# Varying a minibinder against a ribonuclease H-like protein

The target is a ribonuclease H-like protein from Agaricomycetes.

Target sequence: MAFQAPLDRAAGPLVWIDCEMTGLDHKKDKIIEIAVLITDGNLQIVDEGIDYVVRTEKSILNGMDEWCTKTHGESGLTQACLTSQWTHDIVRQKVLSYIQKWVPHNTGVLAGSSVHVDRLFLLEQMPEVVNWLRYRIVDVSSVKELSHRWYPSVRDRPHEATHRALDDIKSSIEELKRYRTLIFNPSPAPEVQPGSSSTSNKQWGF

Starting binder: GSGAGPNEQFSPAQLRALHKHIYKNAVALPDAAKRLNELLAKSKNSAEGRREARRFIAEAKDPDAKEFYREALKLMQ

The predicted pose of the binder on its target:
């Protein structure tokens, strides 16, 4: 199905974001990669998405702890940061523009896995992205917590390691689809109100 | 899971997943995240990483830390 931008609020757009950082502290460490995928409310991906590596000064990369240095060095992300054509300012403009193409102001909901952490970094470094979205989030890890409490016989699927941030987002979407199938009731059919008239007996307060 | 030979390293994809697991939990479980971070920085190979993660699981008294280490071990397979 081909989607037409922008999606309205009735379409229920979710803005899936995944970030890579130079470290664990959202107040000091920098976002060095950001990927975005957008779905409608039924978790259908509307476009191929974006993935930008942020040009990052060598001094910042050299300041990473031993684990970050090993991880980003071996994945190739450190080298990509040194050679990226996109500065931080350009990346945040491109990310905002991409989101604005698909969702009007205060319409899209930030989504991901443990995405409240990504949101902390985004508030520090790309606040206009967060401020464009609604205040609510859709966090797959919250649904996982409810599954453990209400459906303890439903086992977690092993997380499969991926090579790209967009693939991590796709895995999170598939995990949420799995929970929808296993722990949510199917969507009810739309109600038909035969002979609907001014004599409805609806009452406020129910 | 991978991790066949005694000198095999974690793949770049495994390293990314473990890094994400650590920083996604660093606010809630700062000591456990730090401890796992140090383990992975110092591990000589993937087999040592898995062995130490199993030890962390067995030793953890905090159920949330124990679960955090179990999830890390799944990513190491």
């Amino acid at each position: 199905m081909a989607f037409q931008a922008p999606l309205d609020r009735a379409a229920g757009p979710l803005v899936w974001i995944d970030c890579e950082m130079t470290g664990l502290d959202h107040k000091k460490d920098k976002i060095i990669e950001i990927a975005v995928l957008i779905t409608d409310g039924n978790l259908q991906i509307v476009d191929e998405g974006i993935d930008y590596v942020v040009r990052t000064e060598k001094s910042i990369l050299n300041g990473m702890d031993e684990w970050c240095t090993k991880t980003h060095g071996e994945s190739g992300l450190t080298q990509a940061c040194l050679t990226s054509q996109w500065t931080h300012d350009i990346v945040r403009q491109k990310v905002l523009s991409y989101i604005q193409k698909w969702v009007p102001h205060n319409t899209g909901v930030l989504a991901g896995s443990s995405v409240h952490v990504d949101r902390l970094f985004l508030l520090e470094q790309m606040p206009e992205v967060v401020n464009w979205l609604r205040y609510r989030i859709v966090d797959v890890s919250s649904v996982k917590e409810l599954s453990h409490r209400w459906y303890p016989s439903v086992r977690d699927r092993p997380h499969e390691a991926t090579h790209r941030a967009l693939d991590d987002i796709k895995s999170s979407i598939e995990e949420l689809k799995r929970y929808r199938t296993l722990i949510f009731n199917p969507s009810p059919a739309p109600e038909v109100q035969p002979g609907s008239s001014s004599t409805s007996n609806k009452q406020w307060g129910f | 899971g991978s991790g066949a030979g005694p000198n095999e390293q974690f793949s770049p994809a495994q390293l990314r997943a473990l890094h994400k697991h650590i920083y996604k939990n660093a606010v809630a479980l700062p000591d456990a995240a730090k401890r796992l971070n140090e383990l992975l920085a110092k591990s000589k190979n993937s087999a040592e990483g898995r062995r130490e993660a199993r030890r962390f699981i067995a030793e953890a008294k905090d159920p949330d830390a124990k679960e955090f280490y179990r999830e890390a071990l799944k990513l190491m397979q």

Nothing here is measured: all structures and effects on binding are computed predictions.

## Step 1: Q14I, R16D, L40K, L75T

The binder's Arg16 forms salt bridges with the target's Glu20 and Asp168. Binder Gln14 grazes target Ala161, while Leu40 and Leu75 rest against target Trp67 and His159, respectively.

The predicted verdict on these four mutations is a large loss. No reliable bound arrangement emerges, and the start remains the running best. Putting aspartate near two acidic residues is a likely cause, though the other mutations may contribute.

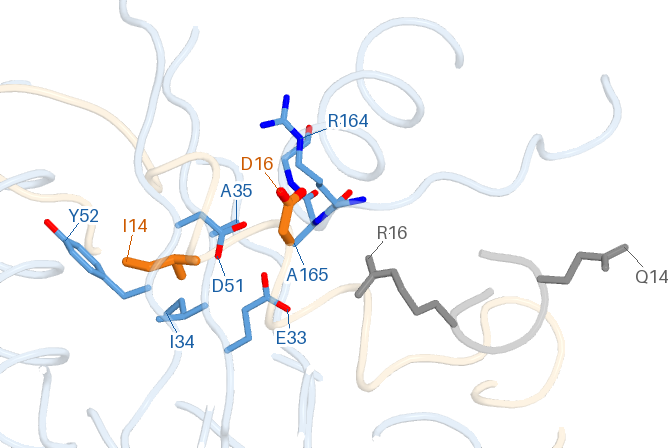
R16D and Q14I overlaid on the earlier pose, with old side chains gray, new ones orange, and target residues including Arg164, Ala165 and Leu166 blue. Throughout, dashed lines are the polar contacts of just the one model drawn; a bond that most other predictions lack is treated as absent in the text.

## Step 2: L15Y, A17N, I22Y, K24N

In the binder's first helix, Leu15 and Ile22 touch target Trp67, Ala17 meets target His159, and Lys24 pairs with target Asp18 and Asp118.

Honestly, this mutant looks like a long way backward in the predictions. It cannot be placed with confidence and is dropped. Crowding by the tyrosines or loss of the lysine's charge could be responsible.

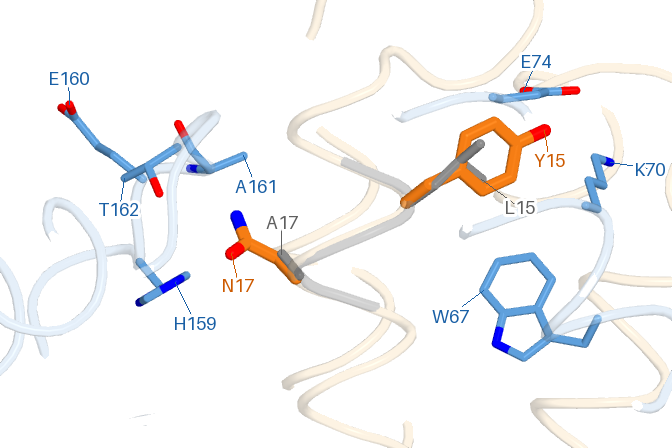
L15Y and A17N overlaid on the earlier pose, near target Trp67, Lys70, Glu74 and His159.

## Step 3: K20H

Binder Lys20, also on the first helix, bridges three target carboxylates: Asp18, Glu20 and Asp168.

Predicted binding after K20H is weaker, with no dependable pose, so lysine stays. Histidine is shorter and mostly uncharged, which probably makes it a poor partner for this acidic cluster.

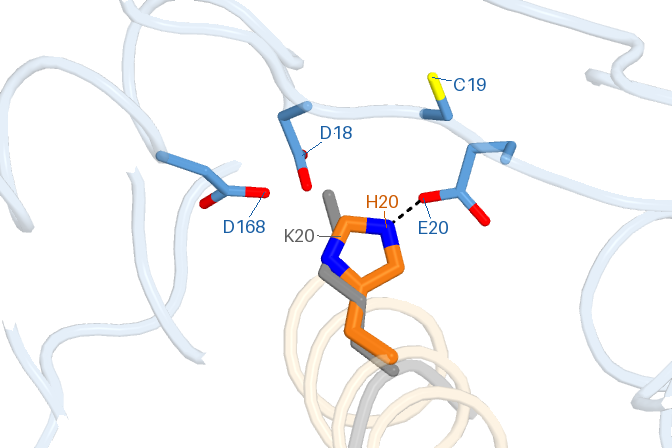
K20H beside target Asp18, Cys19, Glu20 and Asp168.

## Step 4: R16N, Y23I, K24Q, N37I

Binder Arg16 and Lys24 supply salt bridges, and Tyr23 hydrogen-bonds to the backbone of target Cys19. On the second helix, Asn37 hydrogen-bonds to target Asp65 and touches Trp67.

If you make these mutations, predicted binding falls sharply. The complex becomes uncertain, and the set is discarded. Removing so many polar links plausibly explains the loss, but their individual costs are unknown.

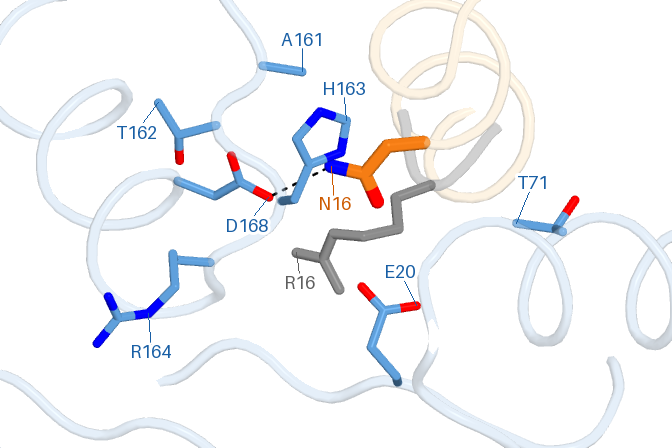
R16N among target Glu20, His163, Arg164 and Asp168.

## Step 5: A17G

The methyl group of binder Ala17, on the first helix, lies against target His159.

The way I read the prediction, A17G is a non-event for binding. Glycine only brushes His159, suggesting that this small contact matters little. The running best keeps alanine.

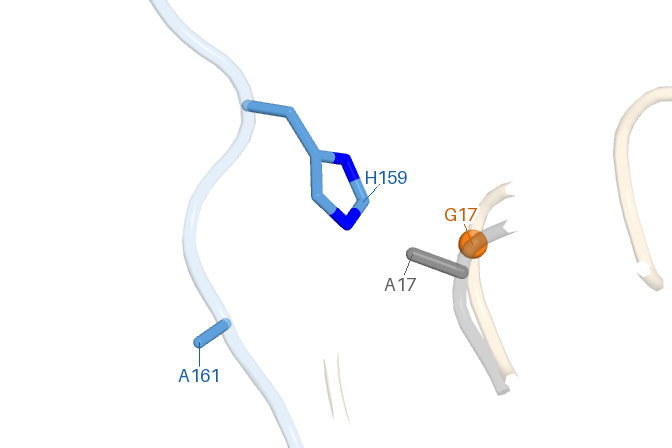
A17G near target His159 and Ala161.

## Step 6: N37M

This mutation replaces the binder amide that hydrogen-bonds to target Asp65 and leans on Trp67.

The computed verdict on N37M is neutral, so it is not kept. Methionine gives up the hydrogen bond but touches target Leu24 as well as Trp67, while binder Arg16 loses contact with target Ser75. New nonpolar packing may offset the losses.

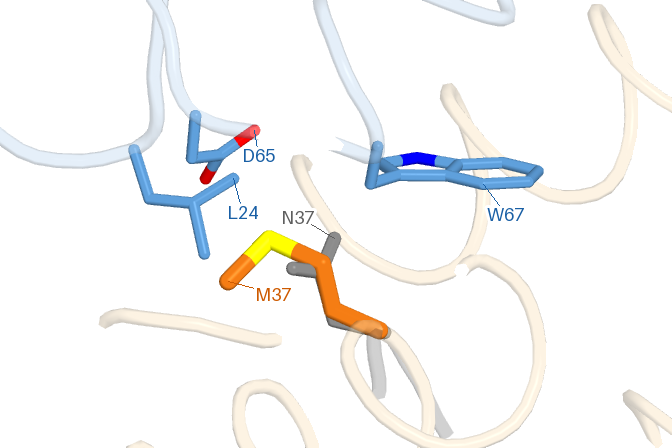
N37M with target Leu24, Asp65 and Trp67.

## Step 7: L15M

Binder Leu15, early in the first helix, sits against target Trp67, Thr71 and Glu74.

Frankly, the L15M mutant looks like a big improvement in predicted binding, and it becomes the running best. Methionine keeps those neighbors and also reaches target Lys70. Its longer, flexible side chain probably follows this surface more closely than branched leucine can.

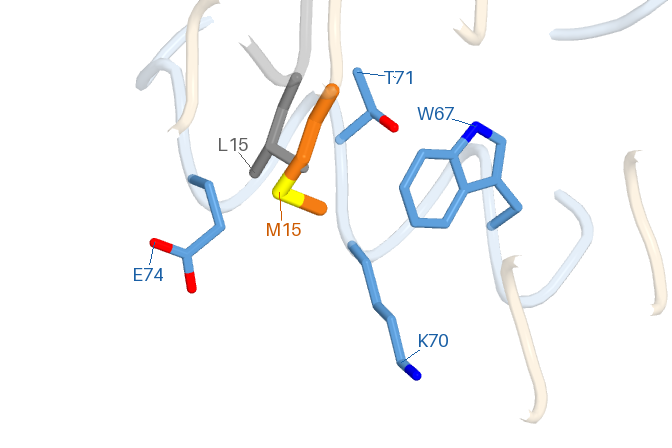
L15M against target Trp67, Lys70, Thr71 and Glu74.

## Step 8: L40S

Leu40, on the binder's second helix, contacts target Trp67. Serine is much smaller and polar.

Modelled binding after L40S is about the same, and leucine stays. Serine still touches Trp67, so a large hydrophobic side chain appears unnecessary here.

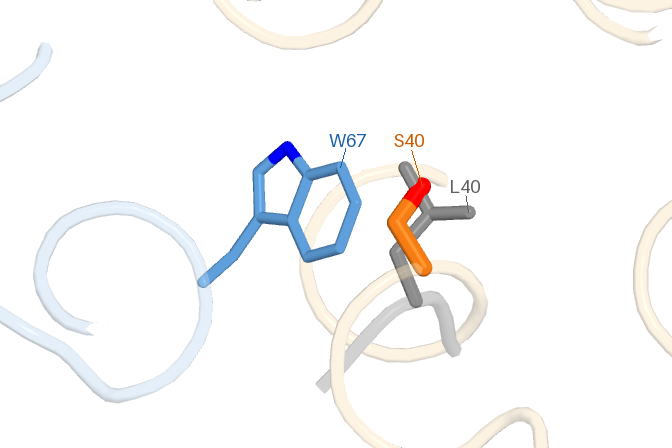
L40S beside target Trp67.

## Step 9: L40V

The same binder leucine, next to target Trp67, now becomes valine.

If you make L40V, expected binding drops steeply, so the mutation is set aside. Valine still meets Trp67, and the contacts do not explain the result. One possibility is that its branch next to the backbone, which leucine and serine lack, suits this helix poorly.

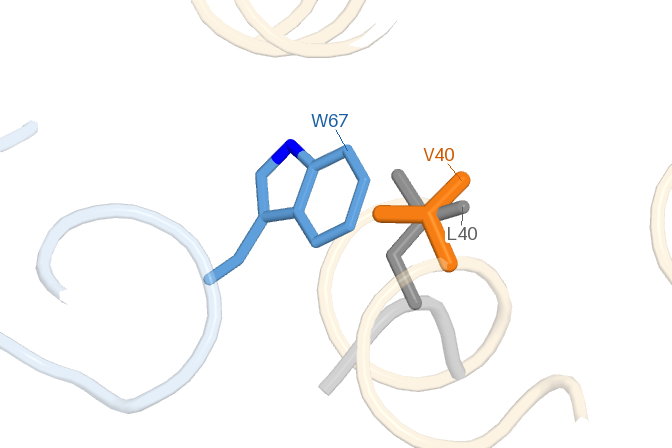
L40V beside target Trp67.

## Step 10: K24E, A41M, E67D, K74Q

In the running best, Lys24 pairs with target Asp118 and hydrogen-bonds to the backbone of Ser113 and Ser114. Binder Ala41 nestles against target Glu66 and Trp67. On the binder's fourth helix, Glu67 lies near target Glu145, and Lys74 skims target Asp156.

As I see it, this set is a heavy loss for predicted binding. It yields no trustworthy pose and is dropped. Charge reversal beside Asp118 is a reasonable suspect, although it is not tested alone.

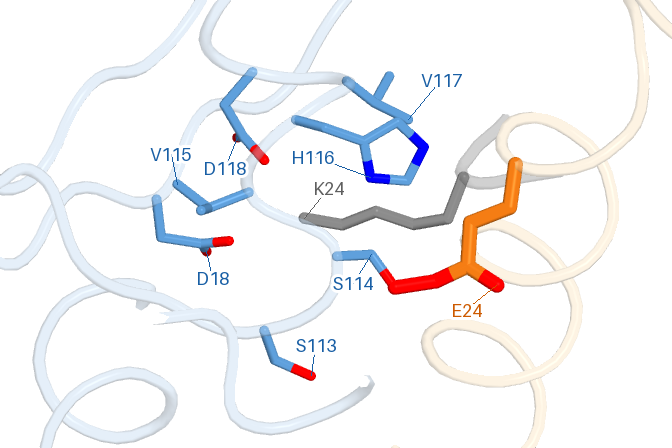
K24E near target Asp18, Ser113, Ser114 and Asp118.

## Step 11: L40M

Here an unbranched side chain replaces binder Leu40 against target Trp67.

The predicted verdict on L40M is neutral, leaving the running best unchanged. Methionine retains the Trp67 contact, though binder Leu18 loses its own. Tolerance of both serine and methionine suggests that shape near the backbone matters more than size.

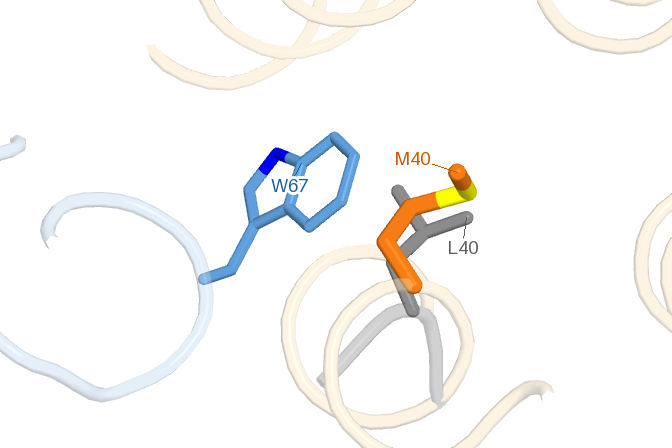
L40M beside target Trp67.

## Step 12: R16H, H19D, I22F, S43W

Besides forming its salt bridges, binder Arg16 hydrogen-bonds to target Thr162. Binder His19 touches target Cys68 and Thr71, Ile22 meets target Leu24, and Ser43, in a loop, just reaches target Lys70.

Honestly, the modelled mutant looks like a major setback. No convincing complex forms, and none of the mutations is kept. Losing arginine and adding an acid near an acidic surface may both hurt, as may the extra bulk.

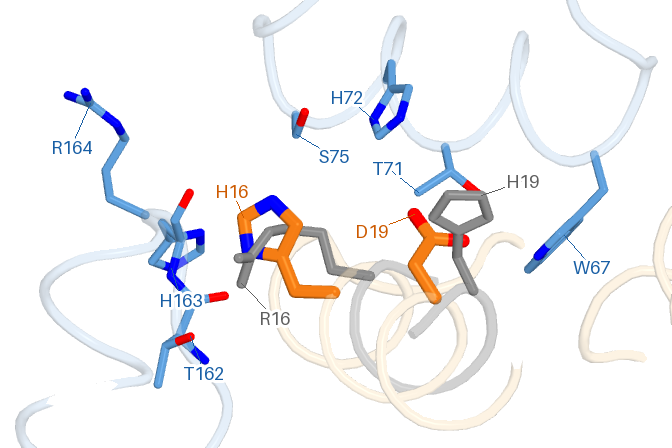
R16H and H19D overlaid on the earlier pose, near target Trp67, Thr71, Thr162 and Arg164.

## Step 13: N37Y

An aromatic ring replaces binder Asn37, the hydrogen-bond partner of target Asp65 and a neighbor of Trp67.

Computed binding after N37Y is far weaker, so asparagine stays. Tyrosine touches target Leu24, Asp65 and Trp67 without the hydrogen bond. Methionine loses that bond at no apparent cost, so the rigid, bulky ring is the likelier problem.

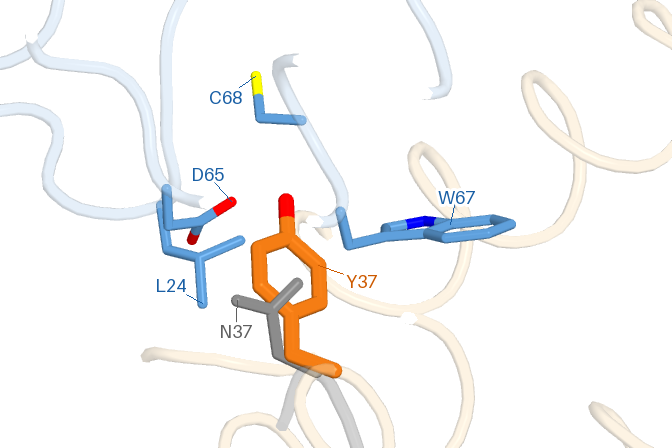
N37Y among target Leu24, Asp65, Trp67 and Cys68.

## Step 14: H19F, N37M, A41G, A72G

Binder His19 lies against target Cys68 and Thr71, Asn37 bonds to target Asp65, and Ala41 touches target Glu66 and Trp67. Binder Ala72 has no lasting target contact.

If you make all four mutations, predicted binding roughly stays put, as does the running best. Phe19 contacts target Gly23, Trp67, Cys68 and His72. Met37 trades its hydrogen bond for packing, and Gly41 keeps only a backbone hydrogen bond to target Lys70. Gains and losses may be cancelling.

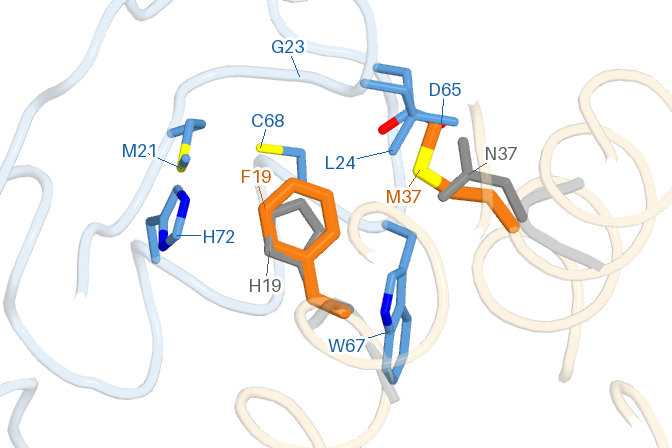
H19F and N37M with target Gly23, Leu24, Asp65, Trp67, Cys68 and His72.

## Step 15: H19F

Now binder His19, beside target Cys68 and Thr71, changes alone.

The way I see it, H19F is a gain for predicted binding, and it joins Met15 in the running best. Phenylalanine keeps both contacts and adds target Gly23, Leu24, Trp67 and His72. Elsewhere, binder Lys20 gains a hydrogen bond to the backbone of target Cys19, and Tyr23 loses touch with target Val117. The nonpolar ring probably fills this pocket better, a benefit that the accompanying mutations in step 14 seem to mask.

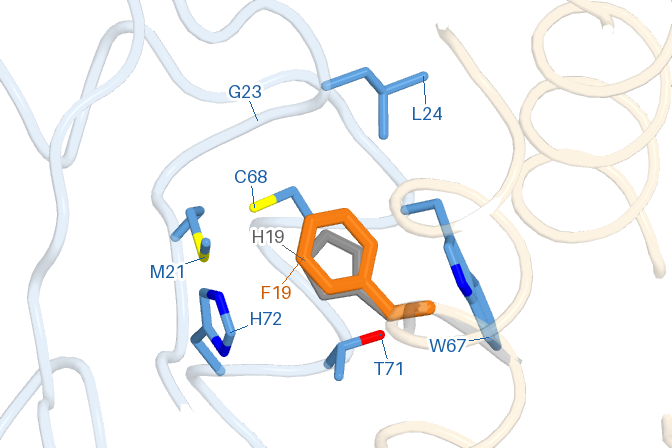
H19F among target Gly23, Leu24, Trp67, Cys68, Thr71 and His72.

## Step 16: M15K, L18I, L39A, A41G

Binder Met15 spans target Trp67, Lys70, Thr71 and Glu74. Binder Leu18 and Ala41 also touch Trp67, while Leu39 makes no steady target contact.

The computed verdict is a gain, and all four mutations are carried forward. Lys15 loses the Lys70 contact but adds a salt bridge to Glu74. Ile18 stays on Trp67, and Gly41 keeps its backbone bond to Lys70. Binder Phe10 now meets Trp67 and Ser43 gains a backbone bond to Lys70, although Lys74 loses a salt bridge to target Asp156. The new charge pair may help, but no single mutation can take the credit.

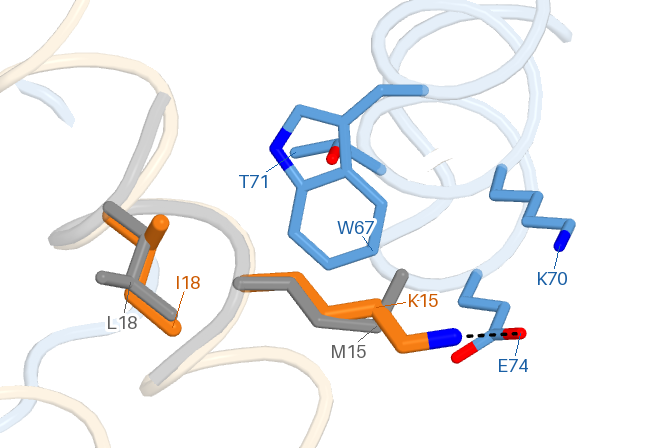
M15K and L18I beside target Trp67, Lys70, Thr71 and Glu74.

## The overall best

The best design carries L15K, L18I, H19F, L39A and A41G relative to the start. It is predicted to bind far better, with a confidently modelled interface.

Final binder: GSGAGPNEQFSPAQKRAIFKHIYKNAVALPDAAKRLNEALGKSKNSAEGRREARRFIAEAKDPDAKEFYREALKLMQ

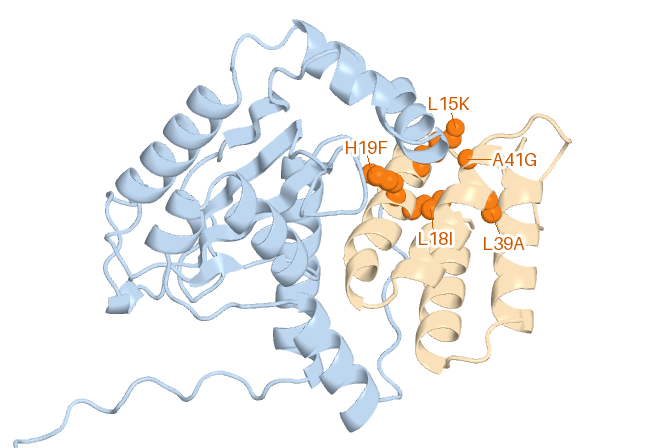
The whole final complex, with the target pale blue, the binder pale orange, and side chains that differ from the start as orange spheres.

## What this target wants

The predictions favor a first helix that offers long, positive side chains at 16, 20 and 24 to the target's Asp18, Glu20, Asp118 and Asp168. Every variant that replaces one fares worse, though only Lys20 is changed alone. Binder Tyr23 adds a hydrogen bond to the target backbone nearby.

Around target Trp67 and Leu24, the predictions favor close packing: phenylalanine at binder position 19, and a long, flexible side chain at 15, either methionine or, with its accompanying mutations, lysine. On the second helix, position 37 accepts asparagine or methionine, and position 40 accepts leucine, serine or methionine. The predictions argue against tyrosine at 37, valine at 40, and neutral or acidic replacements for the positive residues facing the acidic cluster.